The site on small ribosomal subunit protein bS16 posed a mixed chemical problem. Its strands and an adjoining helix exposed aliphatic and aromatic side chains among charges of both signs, so an antibody Fv had to cover nonpolar surface while accommodating the polar groups around it. All structures and effects below were computed, and none was confirmed by experiment.

Target sequence: MAVKLRLKRIGGRQKPFYRIVAADSRSPRDGKFIEMIGTYNPVKGKDEINIDEEKALKWLNNGAEVTDTVRNIFSRKGIMEKYANSKTKASKKEVKKD

Starting Fv: VH: EVQLVQSGAEVKKPGESLRISCKGSGYNFTDYKYSWVRQMPGKGLEWMGRIIPKYSVTNYSPSFQGHVTLSADKSISTAYLQWSSLKASDTAIYYCARTGLGGTEYITSWGQGTLVTVSS VL: DIQMTQSPSSLSASVGDRVTITCRASQSIISDFNWYQQKPGKAPKLLIYANDKLQSGVPSRFSGRLSGTDFTLTISSLQPEDFATYYCQQDFFSIYTFGQGTKVEIK

Predicted starting complex, target first:
Amino acid sequence: MAVKLRLKRIGGRQKPFYRIVAADSRSPRDGKFIEMIGTYNPVKGKDEINIDEEKALKWLNNGAEVTDTVRNIFSRKGIMEKYANSKTKASKKEVKKD
Amino acid sequence: EVQLVQSGAEVKKPGESLRISCKGSGYNFTDYKYSWVRQMPGKGLEWMGRIIPKYSVTNYSPSFQGHVTLSADKSISTAYLQWSSLKASDTAIYYCARTGLGGTEYITSWGQGTLVTVSS
Amino acid sequence: DIQMTQSPSSLSASVGDRVTITCRASQSIISDFNWYQQKPGKAPKLLIYANDKLQSGVPSRFSGRLSGTDFTLTISSLQPEDFATYYCQQDFFSIYTFGQGTKVEIK
Repeated sequence: MAVKLRLKRIGGRQKPFYRIVAADSRSPRDGKFIEMIGTYNPVKGKDEINIDEEKALKWLNNGAEVTDTVRNIFSRKGIMEKYANSKTKASKKEVKKD
Repeated sequence: EVQLVQSGAEVKKPGESLRISCKGSGYNFTDYKYSWVRQMPGKGLEWMGRIIPKYSVTNYSPSFQGHVTLSADKSISTAYLQWSSLKASDTAIYYCARTGLGGTEYITSWGQGTLVTVSS
Repeated sequence: DIQMTQSPSSLSASVGDRVTITCRASQSIISDFNWYQQKPGKAPKLLIYANDKLQSGVPSRFSGRLSGTDFTLTISSLQPEDFATYYCQQDFFSIYTFGQGTKVEIK
């Protein structure tokens, strides 16, 4: 099934705080999620980002889609680069038969 | 109603392989995550790792990474813990534990435990 | 790495005593804490989840509290059946860290 990595807001209006979650892409936005991967606390001038990198990479390697916001957060933490490098090192040969 | 039934006690020698099982019944097996917890004789609880059968995703405690393998067979609602080469220090009781998806990361259902004895 | 320090490691108390067991996280975290009871030869049993919520079927003499990085389990009036080992557990990022346990012995 398709899995998406997205933000889930848990803070109030004056203190927005987010969980980064893996969720089934067919689930309602406010519905159950599979698991938490990290937290994102947007703080003026210096965002606080805390990510379980092993879980993030495992979901990416499992084919999870990533929202633009989470992609940006992952890029800022070097996770997207690590993911891209792992796919380049693995160098999968595509066999085309037409 | 909800039950996690583990396979029976095992007596093994160092170097032997072993797979123990945890069968879930009374609920939809793939709606949950499954952890394995080790308890060495006279010691506390140690989390070993977790599998999410629906997505075939596993995570391991660093202490167990590379020593054990977690797997599941969704068709028979069963989670597995496996060693390719047992050590005497693997002598312990092993519990399977069910956690829900999402923000329900606490354990409400435990198996009865499987005693594994590894001795020469 | 978040470490859980549980204290005391053991205690002896009389029936009717108020007992408090403390679990301290090594850092302030946004996480839930849970408490389990384990009797000899038995699987653990959930007592308290989400810091202070009582699991169904658990007597109301058990309560949980979070204050800063301190998580406490309180038994308001110790009963003979409360002889057991108690474990705290945090579940930050689905990483399950257990305290080392507190053995409660009834005098």

Binder residues carry the prefix H: (heavy chain) or L: (light chain) and are numbered sequentially along each chain; target residues have no prefix. Each mutant was built on and compared with the reference, the best design up to that point.

## Mutant 1

H:Val57Phe was combined with H:Gly102Val. The valine in CDR-H2 had rested on Trp59, and the glycine in CDR-H3 had formed backbone hydrogen bonds with Phe33 and Ile34. Predicted affinity decreased. H:Phe57 reached Lys58, Trp59 and Asn62, and H:Val102 touched Lys32 and Phe33, but the glycine's bonds disappeared, as did those from H:Tyr55 to Asp24 and Asn62. Added bulk probably displaced these polar contacts.

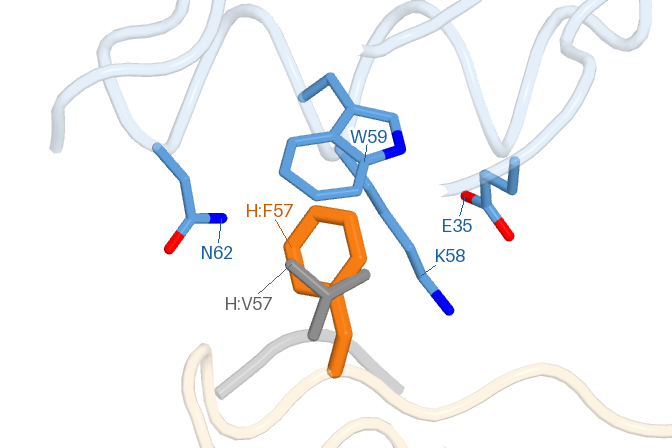
H:Val57Phe, with the old side chain gray, the new one orange, and target residues Glu35, Lys58, Trp59 and Asn62 blue. The close-ups each come from a single predicted structure, whose polar contacts are dashed; the text counts only contacts that most of the models share.

## Mutant 2

H:Lys54Tyr and H:Thr58Ser altered CDR-H2, where the lysine had grazed Asp24 and the threonine backbone had hydrogen-bonded to Lys58. The mutant was a far poorer predicted binder. It could not be placed reliably on the target, leaving the cause unresolved.

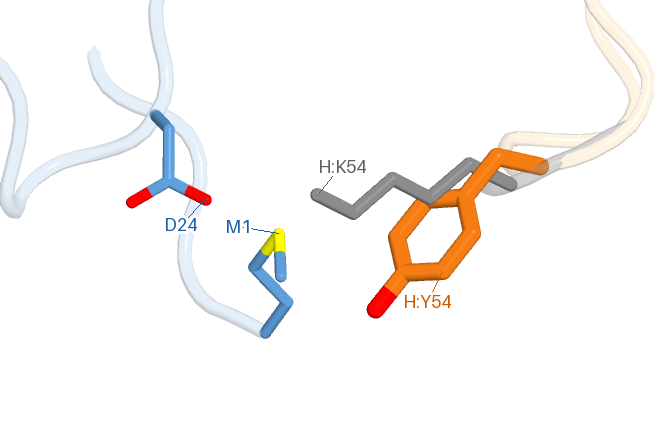
H:Lys54Tyr beside Met1 and Asp24.

## Mutant 3

H:Tyr55Phe accompanied H:Thr58Lys, at the backbone contact with Lys58. The tyrosine had lain against Val3, Ile34 and Trp59, hydrogen-bonding to Asp24 and, through its backbone, to Asn62. Predicted affinity was lower. H:Phe55 retained only the nonpolar contacts, while H:Lys58 kept the backbone bond. Losing the hydroxyl or adding positive charge near Lys58 may have outweighed new contacts elsewhere, including a salt bridge from L:Asp32 to Arg19.

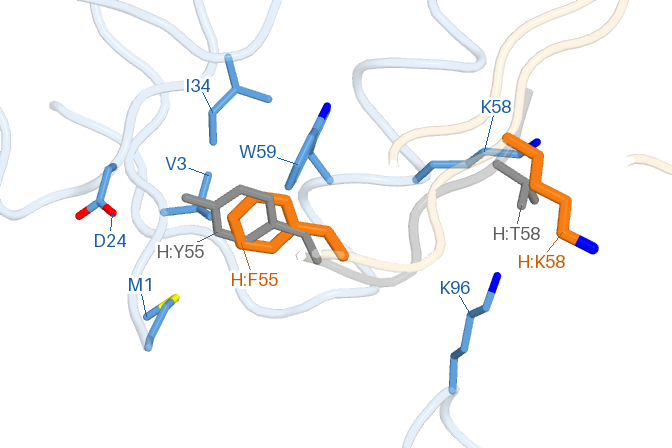
H:Tyr55Phe and H:Thr58Lys with Val3, Asp24, Ile34, Lys58 and Trp59.

## Mutant 4

L:Phe93Ile replaced a CDR-L3 residue that had covered Met36 through Thr39 and bonded through its backbone to Lys55. Predicted affinity was essentially unchanged, and the starting design remained the reference. Isoleucine traded Thr39 for Asn50 and Ile51, while L:Asp32 paired with Arg19 and L:Ser94 hydrogen-bonded to Asp52. This surface apparently accepted a branched aliphatic side chain as readily as a ring.

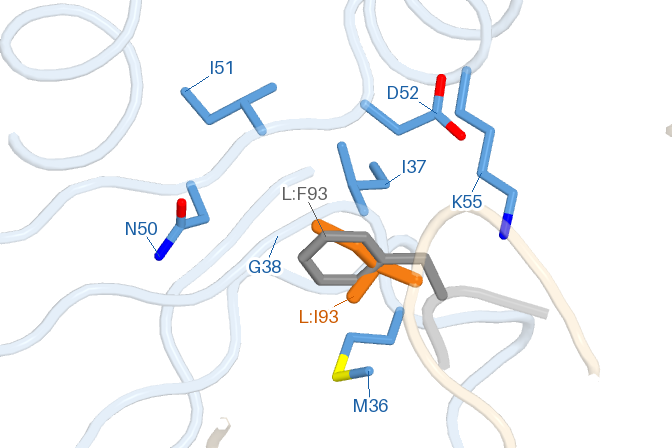
L:Phe93Ile among Met36, Ile37, Gly38, Asn50 and Ile51.

## Mutant 5

H:Tyr55Trp enlarged the ring beside Val3, Asp24, Ile34 and Trp59, and L:Phe93Leu removed the ring over Met36 through Thr39. Together they were expected to reduce affinity sharply. No dependable binding geometry emerged. An indole may have fitted the tyrosine's place poorly, but the leucine could also have contributed.

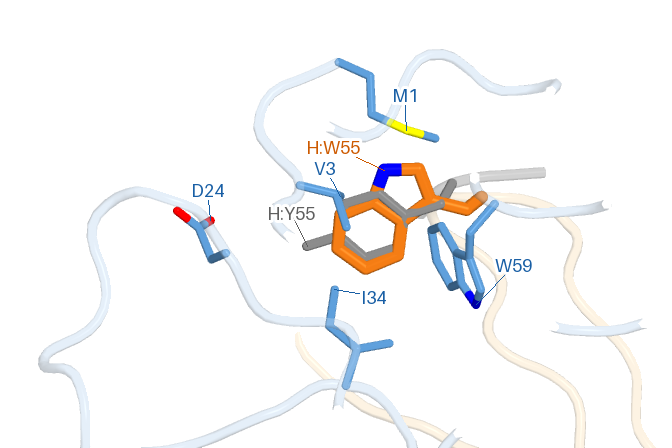
H:Tyr55Trp with Met1, Val3, Asp24, Ile34 and Trp59.

## Mutant 6

H:Leu101Tyr and L:Ile30Phe introduced rings into CDR-H3 and CDR-L1. The leucine had only brushed Lys32, Phe33 and Ile34, whereas the isoleucine had sat against Phe17. This mutant was a better predicted binder and became the reference. Both new residues kept their predecessors' partners, so the contacts did not explain the gain. Aromatic pairing with Phe17 was plausible, but neither replacement was tested alone.

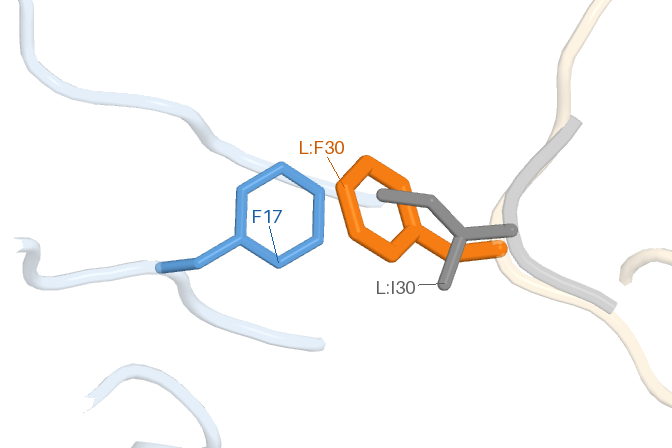
L:Ile30Phe beside Phe17.

## Mutant 7

H:Gly102Tyr and H:Glu105Leu changed CDR-H3, where the glycine had bonded to the Phe33 backbone and the glutamate had skimmed Ile34 and Glu35. The pair lowered predicted affinity. H:Tyr102 hydrogen-bonded to Asp24 and touched Lys32, the Phe33 bond moved to H:Gly103, and H:Leu105 found no lasting partner. H:Ile52 and H:Tyr55 both left Ile34, and H:Lys54 left Met1, suggesting that the new ring disturbed the seating of CDR-H2.

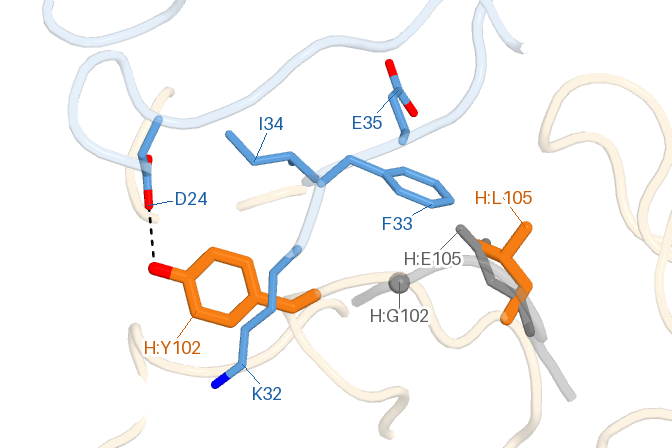
H:Gly102Tyr and H:Glu105Leu with Asp24, Lys32, Phe33, Ile34 and Glu35.

## Mutant 8

H:Lys54Gly removed a side chain that lay against Met1 in the reference. Predicted affinity decreased steeply. Glycine made only marginal contact with Met1. The loss of the lysine's long aliphatic stem, greater loop flexibility, or both could have been responsible.

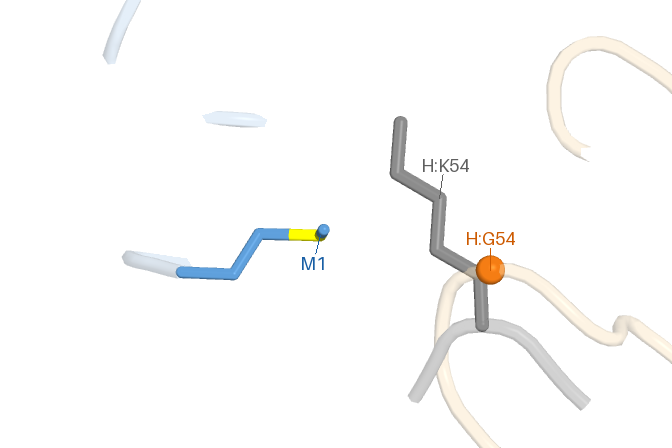
H:Lys54Gly beside Met1.

## Mutant 9

H:Tyr101Phe removed a hydroxyl from the ring loosely adjoining Lys32, Phe33 and Ile34, and L:Phe30Lys replaced the ring on Phe17. Predicted affinity held level, and neither replacement was retained. H:Phe101 settled against Ile34, H:Lys33 paired with Glu35, and H:Lys54 lost Met1. L:Lys30 still contacted Phe17, perhaps through its methylene groups. Neither the hydroxyl nor the light-chain ring seemed essential, although opposing effects may have cancelled.

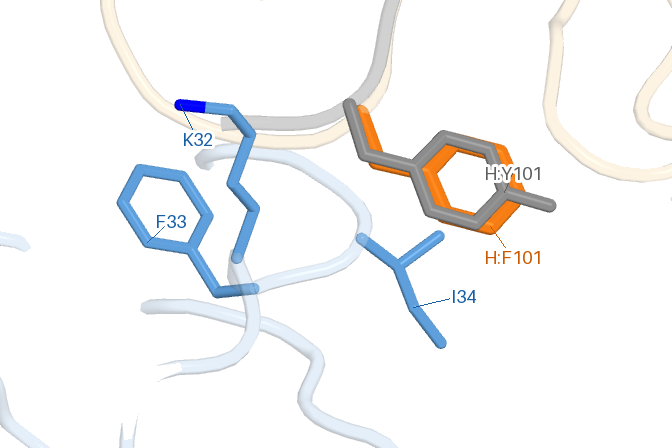
H:Tyr101Phe near Lys32, Phe33 and Ile34.

## Mutant 10

H:Asn59Glu placed a negative charge where a neutral amide had leaned on Lys55. The result was a much poorer predicted binder. Glutamate formed a salt bridge with Lys55 but also approached Glu35 and Asp52. Repulsion from these carboxylates probably cost more than the new ion pair returned.

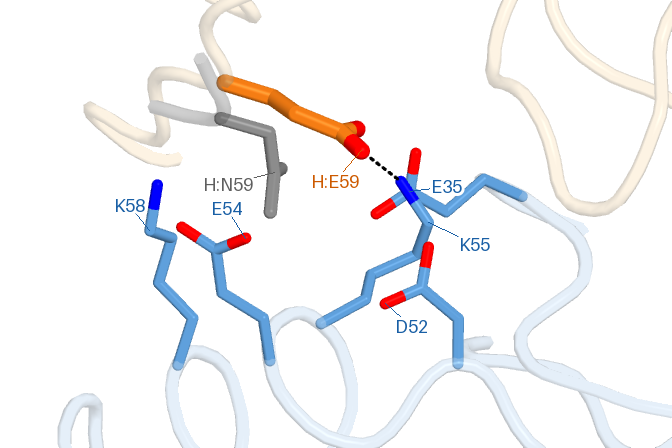
H:Asn59Glu among Glu35, Asp52, Glu54, Lys55 and Lys58.

## Mutant 11

H:Tyr55Thr shortened the residue that had spanned Met1, Val3, Ile34 and Trp59 and bonded to Asp24, while H:Thr58Glu added an acid at the backbone contact with Lys58. Predicted affinity was far lower. The modelled complex was too uncertain to interpret, although threonine was probably too short to do the tyrosine's work.

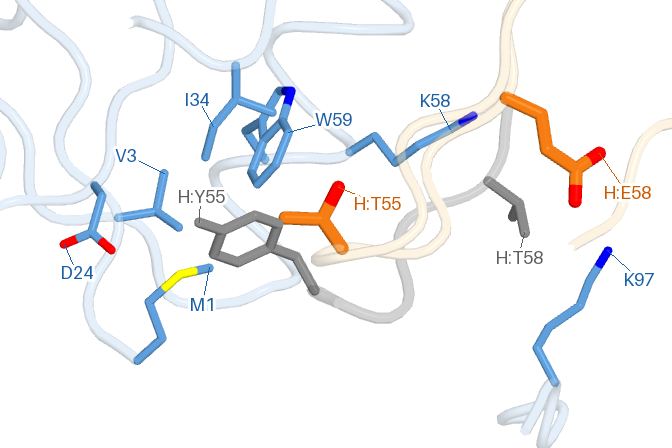
H:Tyr55Thr and H:Thr58Glu with Val3, Asp24, Ile34, Lys58 and Trp59.

## Mutant 12

H:Tyr55Leu and H:Val57His replaced residues that had both contacted Trp59, the tyrosine also bonding to Asp24. A large decrease in predicted affinity followed, and the Fv had no well-defined position on the target. Leucine lacked a hydroxyl for Asp24 and histidine was more polar than valine; either difference might have mattered.

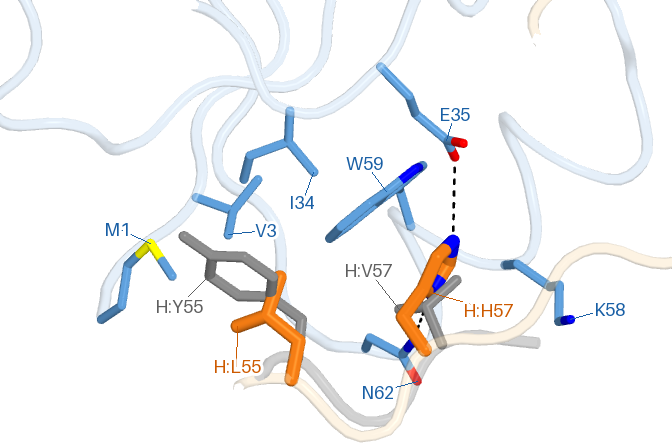
H:Tyr55Leu and H:Val57His with Val3, Ile34, Lys58, Trp59 and Asn62.

## Mutant 13

H:Thr58Leu alone changed the residue whose backbone had bonded to Lys58. The replacement was expected to reduce affinity. That bond survived, but H:Tyr55 lost its hydrogen bond to Asp24. Threonine may therefore have acted indirectly, with its small, polar, branched side chain supporting the shape of CDR-H2.

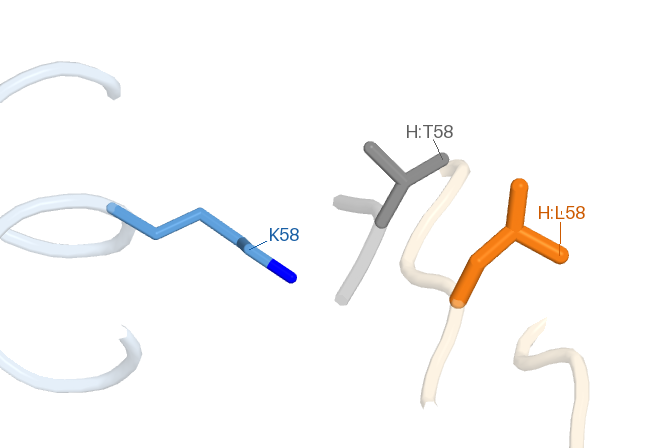
H:Thr58Leu beside Lys58.

## Mutant 14

H:Tyr55Asp and L:Phe30Leu removed aromatic rings, the first from beside Met1, Val3, Asp24, Ile34 and Trp59, the second from Phe17. Predicted affinity decreased greatly, and no trustworthy arrangement of the complex was obtained. Aspartate was the likelier cause, since it would have brought negative charge to a nonpolar patch bordered by Asp24.

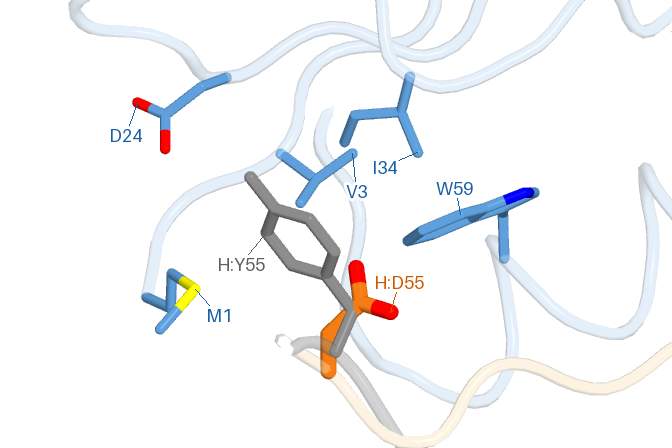
H:Tyr55Asp, laid onto the earlier design's pose, with Met1, Val3, Asp24, Ile34 and Trp59.

## Mutant 15

H:Gly103Glu added an acidic side chain to CDR-H3, where glycine had made only glancing contact with Arg19 and Phe33. Predicted affinity increased, and the mutant became the reference. Glutamate formed a salt bridge with Lys8 and lay against Phe33. Elsewhere, H:Lys33 paired with Glu35, H:Gly102 regained its backbone bond to Ile34, and L:Phe30 reached Thr39. Unlike the glutamate in mutant 10, this one apparently found a positive partner without meeting other acids.

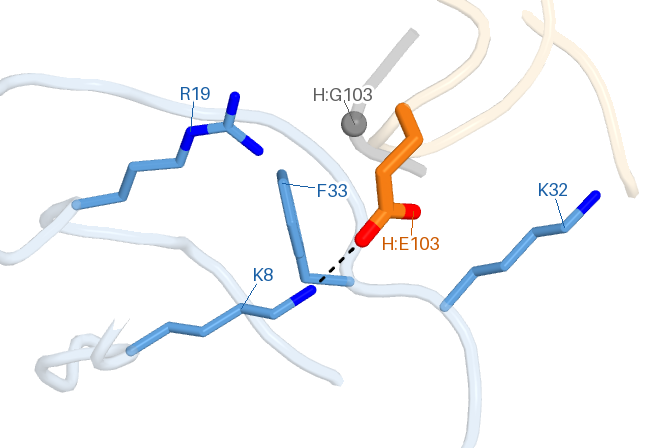
H:Gly103Glu with Lys8, Arg19, Lys32 and Phe33.

## Mutant 16

H:Val57Ile was paired with L:Phe93Ile. The valine had contacted Trp59 and Asn62, and the phenylalanine Met36, Ile37, Gly38 and Asp52. The mutant was a comparable predicted binder and was not carried forward. H:Ile57 added Lys58 and L:Phe92 met Thr39, but L:Ile93 kept only a faint contact with Asp52. Gains and losses may have balanced.

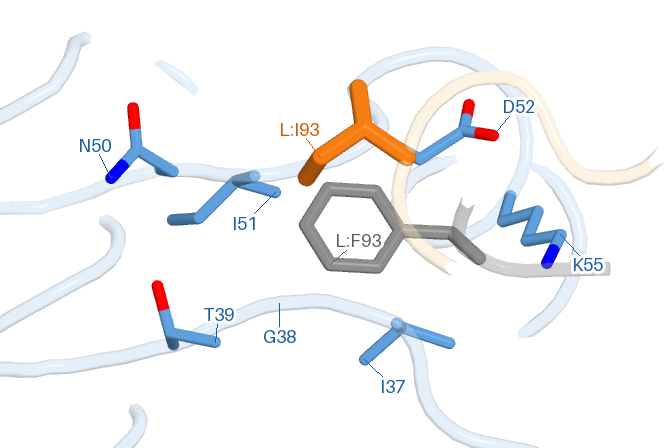
L:Phe93Ile with Ile37, Gly38, Thr39, Asn50 and Asp52.

## Mutant 17

H:Glu105Leu removed a charge at the fringe of Glu35, and L:Phe30Met replaced the ring touching Phe17 and Thr39. Predicted affinity was lower. Methionine retained only Phe17, and leucine again had no persistent target contact. Both mutants containing H:Glu105Leu fared worse, hinting that the glutamate was useful, although each carried another replacement.

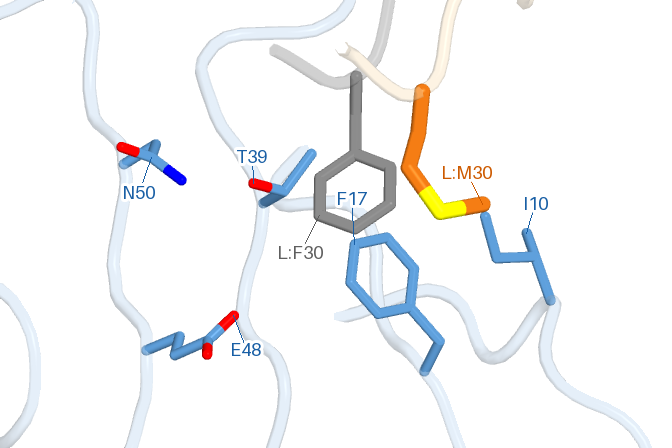
L:Phe30Met near Ile10, Phe17 and Thr39.

## Mutant 18

L:Ser31Asn was combined with L:Phe93Ile. The serine had lacked a stable target partner, while the phenylalanine had covered Met36, Ile37, Gly38 and Asp52. The pair was expected to enhance affinity and was kept. L:Ile93 contacted Met36, Gly38, Asn50 and Asp52 and bonded through its backbone to Lys55. L:Asp32 paired with Arg19 and L:Phe92 met Thr39, while the heavy chain gave up some contacts with Ile34 and Glu35. L:Asn31 made no steady contact, but because L:Phe93Ile had brought no gain in earlier mutants, the asparagine may have helped indirectly.

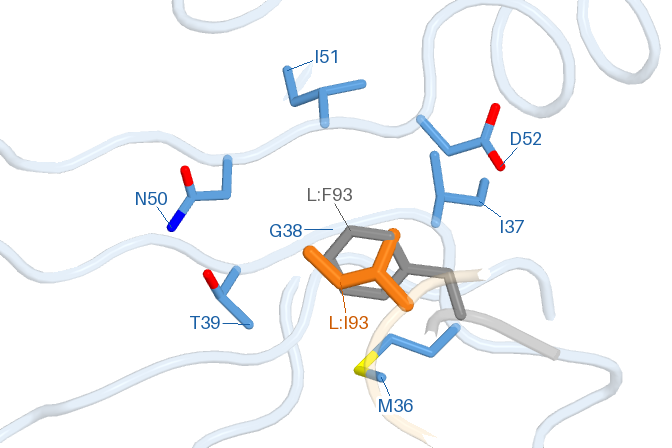
L:Phe93Ile with Met36, Gly38, Thr39, Asn50 and Asp52.

## The resulting design

Mutant 18 was the best design overall and a far better predicted binder than the starting Fv, with a confidently modelled interface. It carried H:Leu101Tyr, H:Gly103Glu, L:Ile30Phe, L:Ser31Asn and L:Phe93Ile.

Final Fv: VH: EVQLVQSGAEVKKPGESLRISCKGSGYNFTDYKYSWVRQMPGKGLEWMGRIIPKYSVTNYSPSFQGHVTLSADKSISTAYLQWSSLKASDTAIYYCARTGYGETEYITSWGQGTLVTVSS VL: DIQMTQSPSSLSASVGDRVTITCRASQSIFNDFNWYQQKPGKAPKLLIYANDKLQSGVPSRFSGRLSGTDFTLTISSLQPEDFATYYCQQDFISIYTFGQGTKVEIK

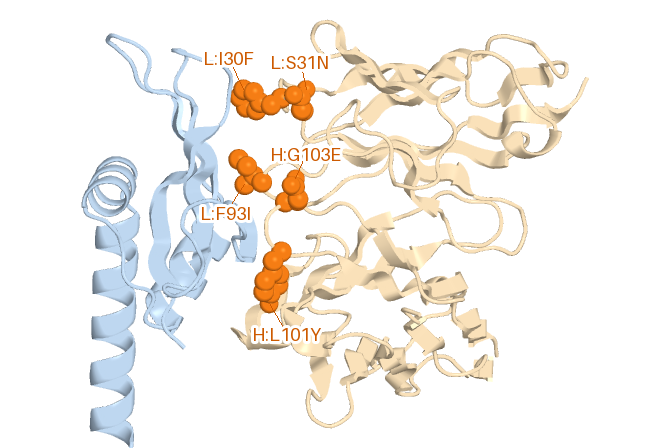
The whole final complex, with the target pale blue, the binder pale orange, and side chains that differ from the start as orange spheres.

## What the predictions favored

The predictions favored the original CDR-H2 as the core of the interface. H:Tyr55 supplied a ring for Met1, Val3, Ile34 and Trp59 and a hydroxyl for Asp24. Every mutant that replaced it was a poorer predicted binder, although it was never replaced alone. Single replacements supported a long lysine at H:54, a small threonine at H:58 and a neutral asparagine at H:59. Around them, compact aliphatic residues at H:52 and H:57 covered Ile34 and Trp59, and H:Arg50 paired with Glu35.

Along the neighboring stretch of target, H:Lys33 and H:Gly102 bonded to the backbone of Ile34 and Phe33, respectively. Glutamate at H:103 was the only replacement that raised predicted affinity on its own, although its Lys8 salt bridge was not evident in the final complex. Rings at H:101 and L:30 were favored as a pair over the starting residues, without being the only solution. The light chain suited a hydrophobic residue at L:93 over Met36 and Gly38, with isoleucine bringing a gain only alongside L:Asn31.

The predictions disfavored mutants that added bulk at H:102, stripped the side chain from H:54, broke the bond between H:Tyr55 and Asp24, or placed an acid at H:59 near Glu35 and Asp52. Added charge was favored where the whole neighborhood, beyond the nearest partner, appeared to suit it.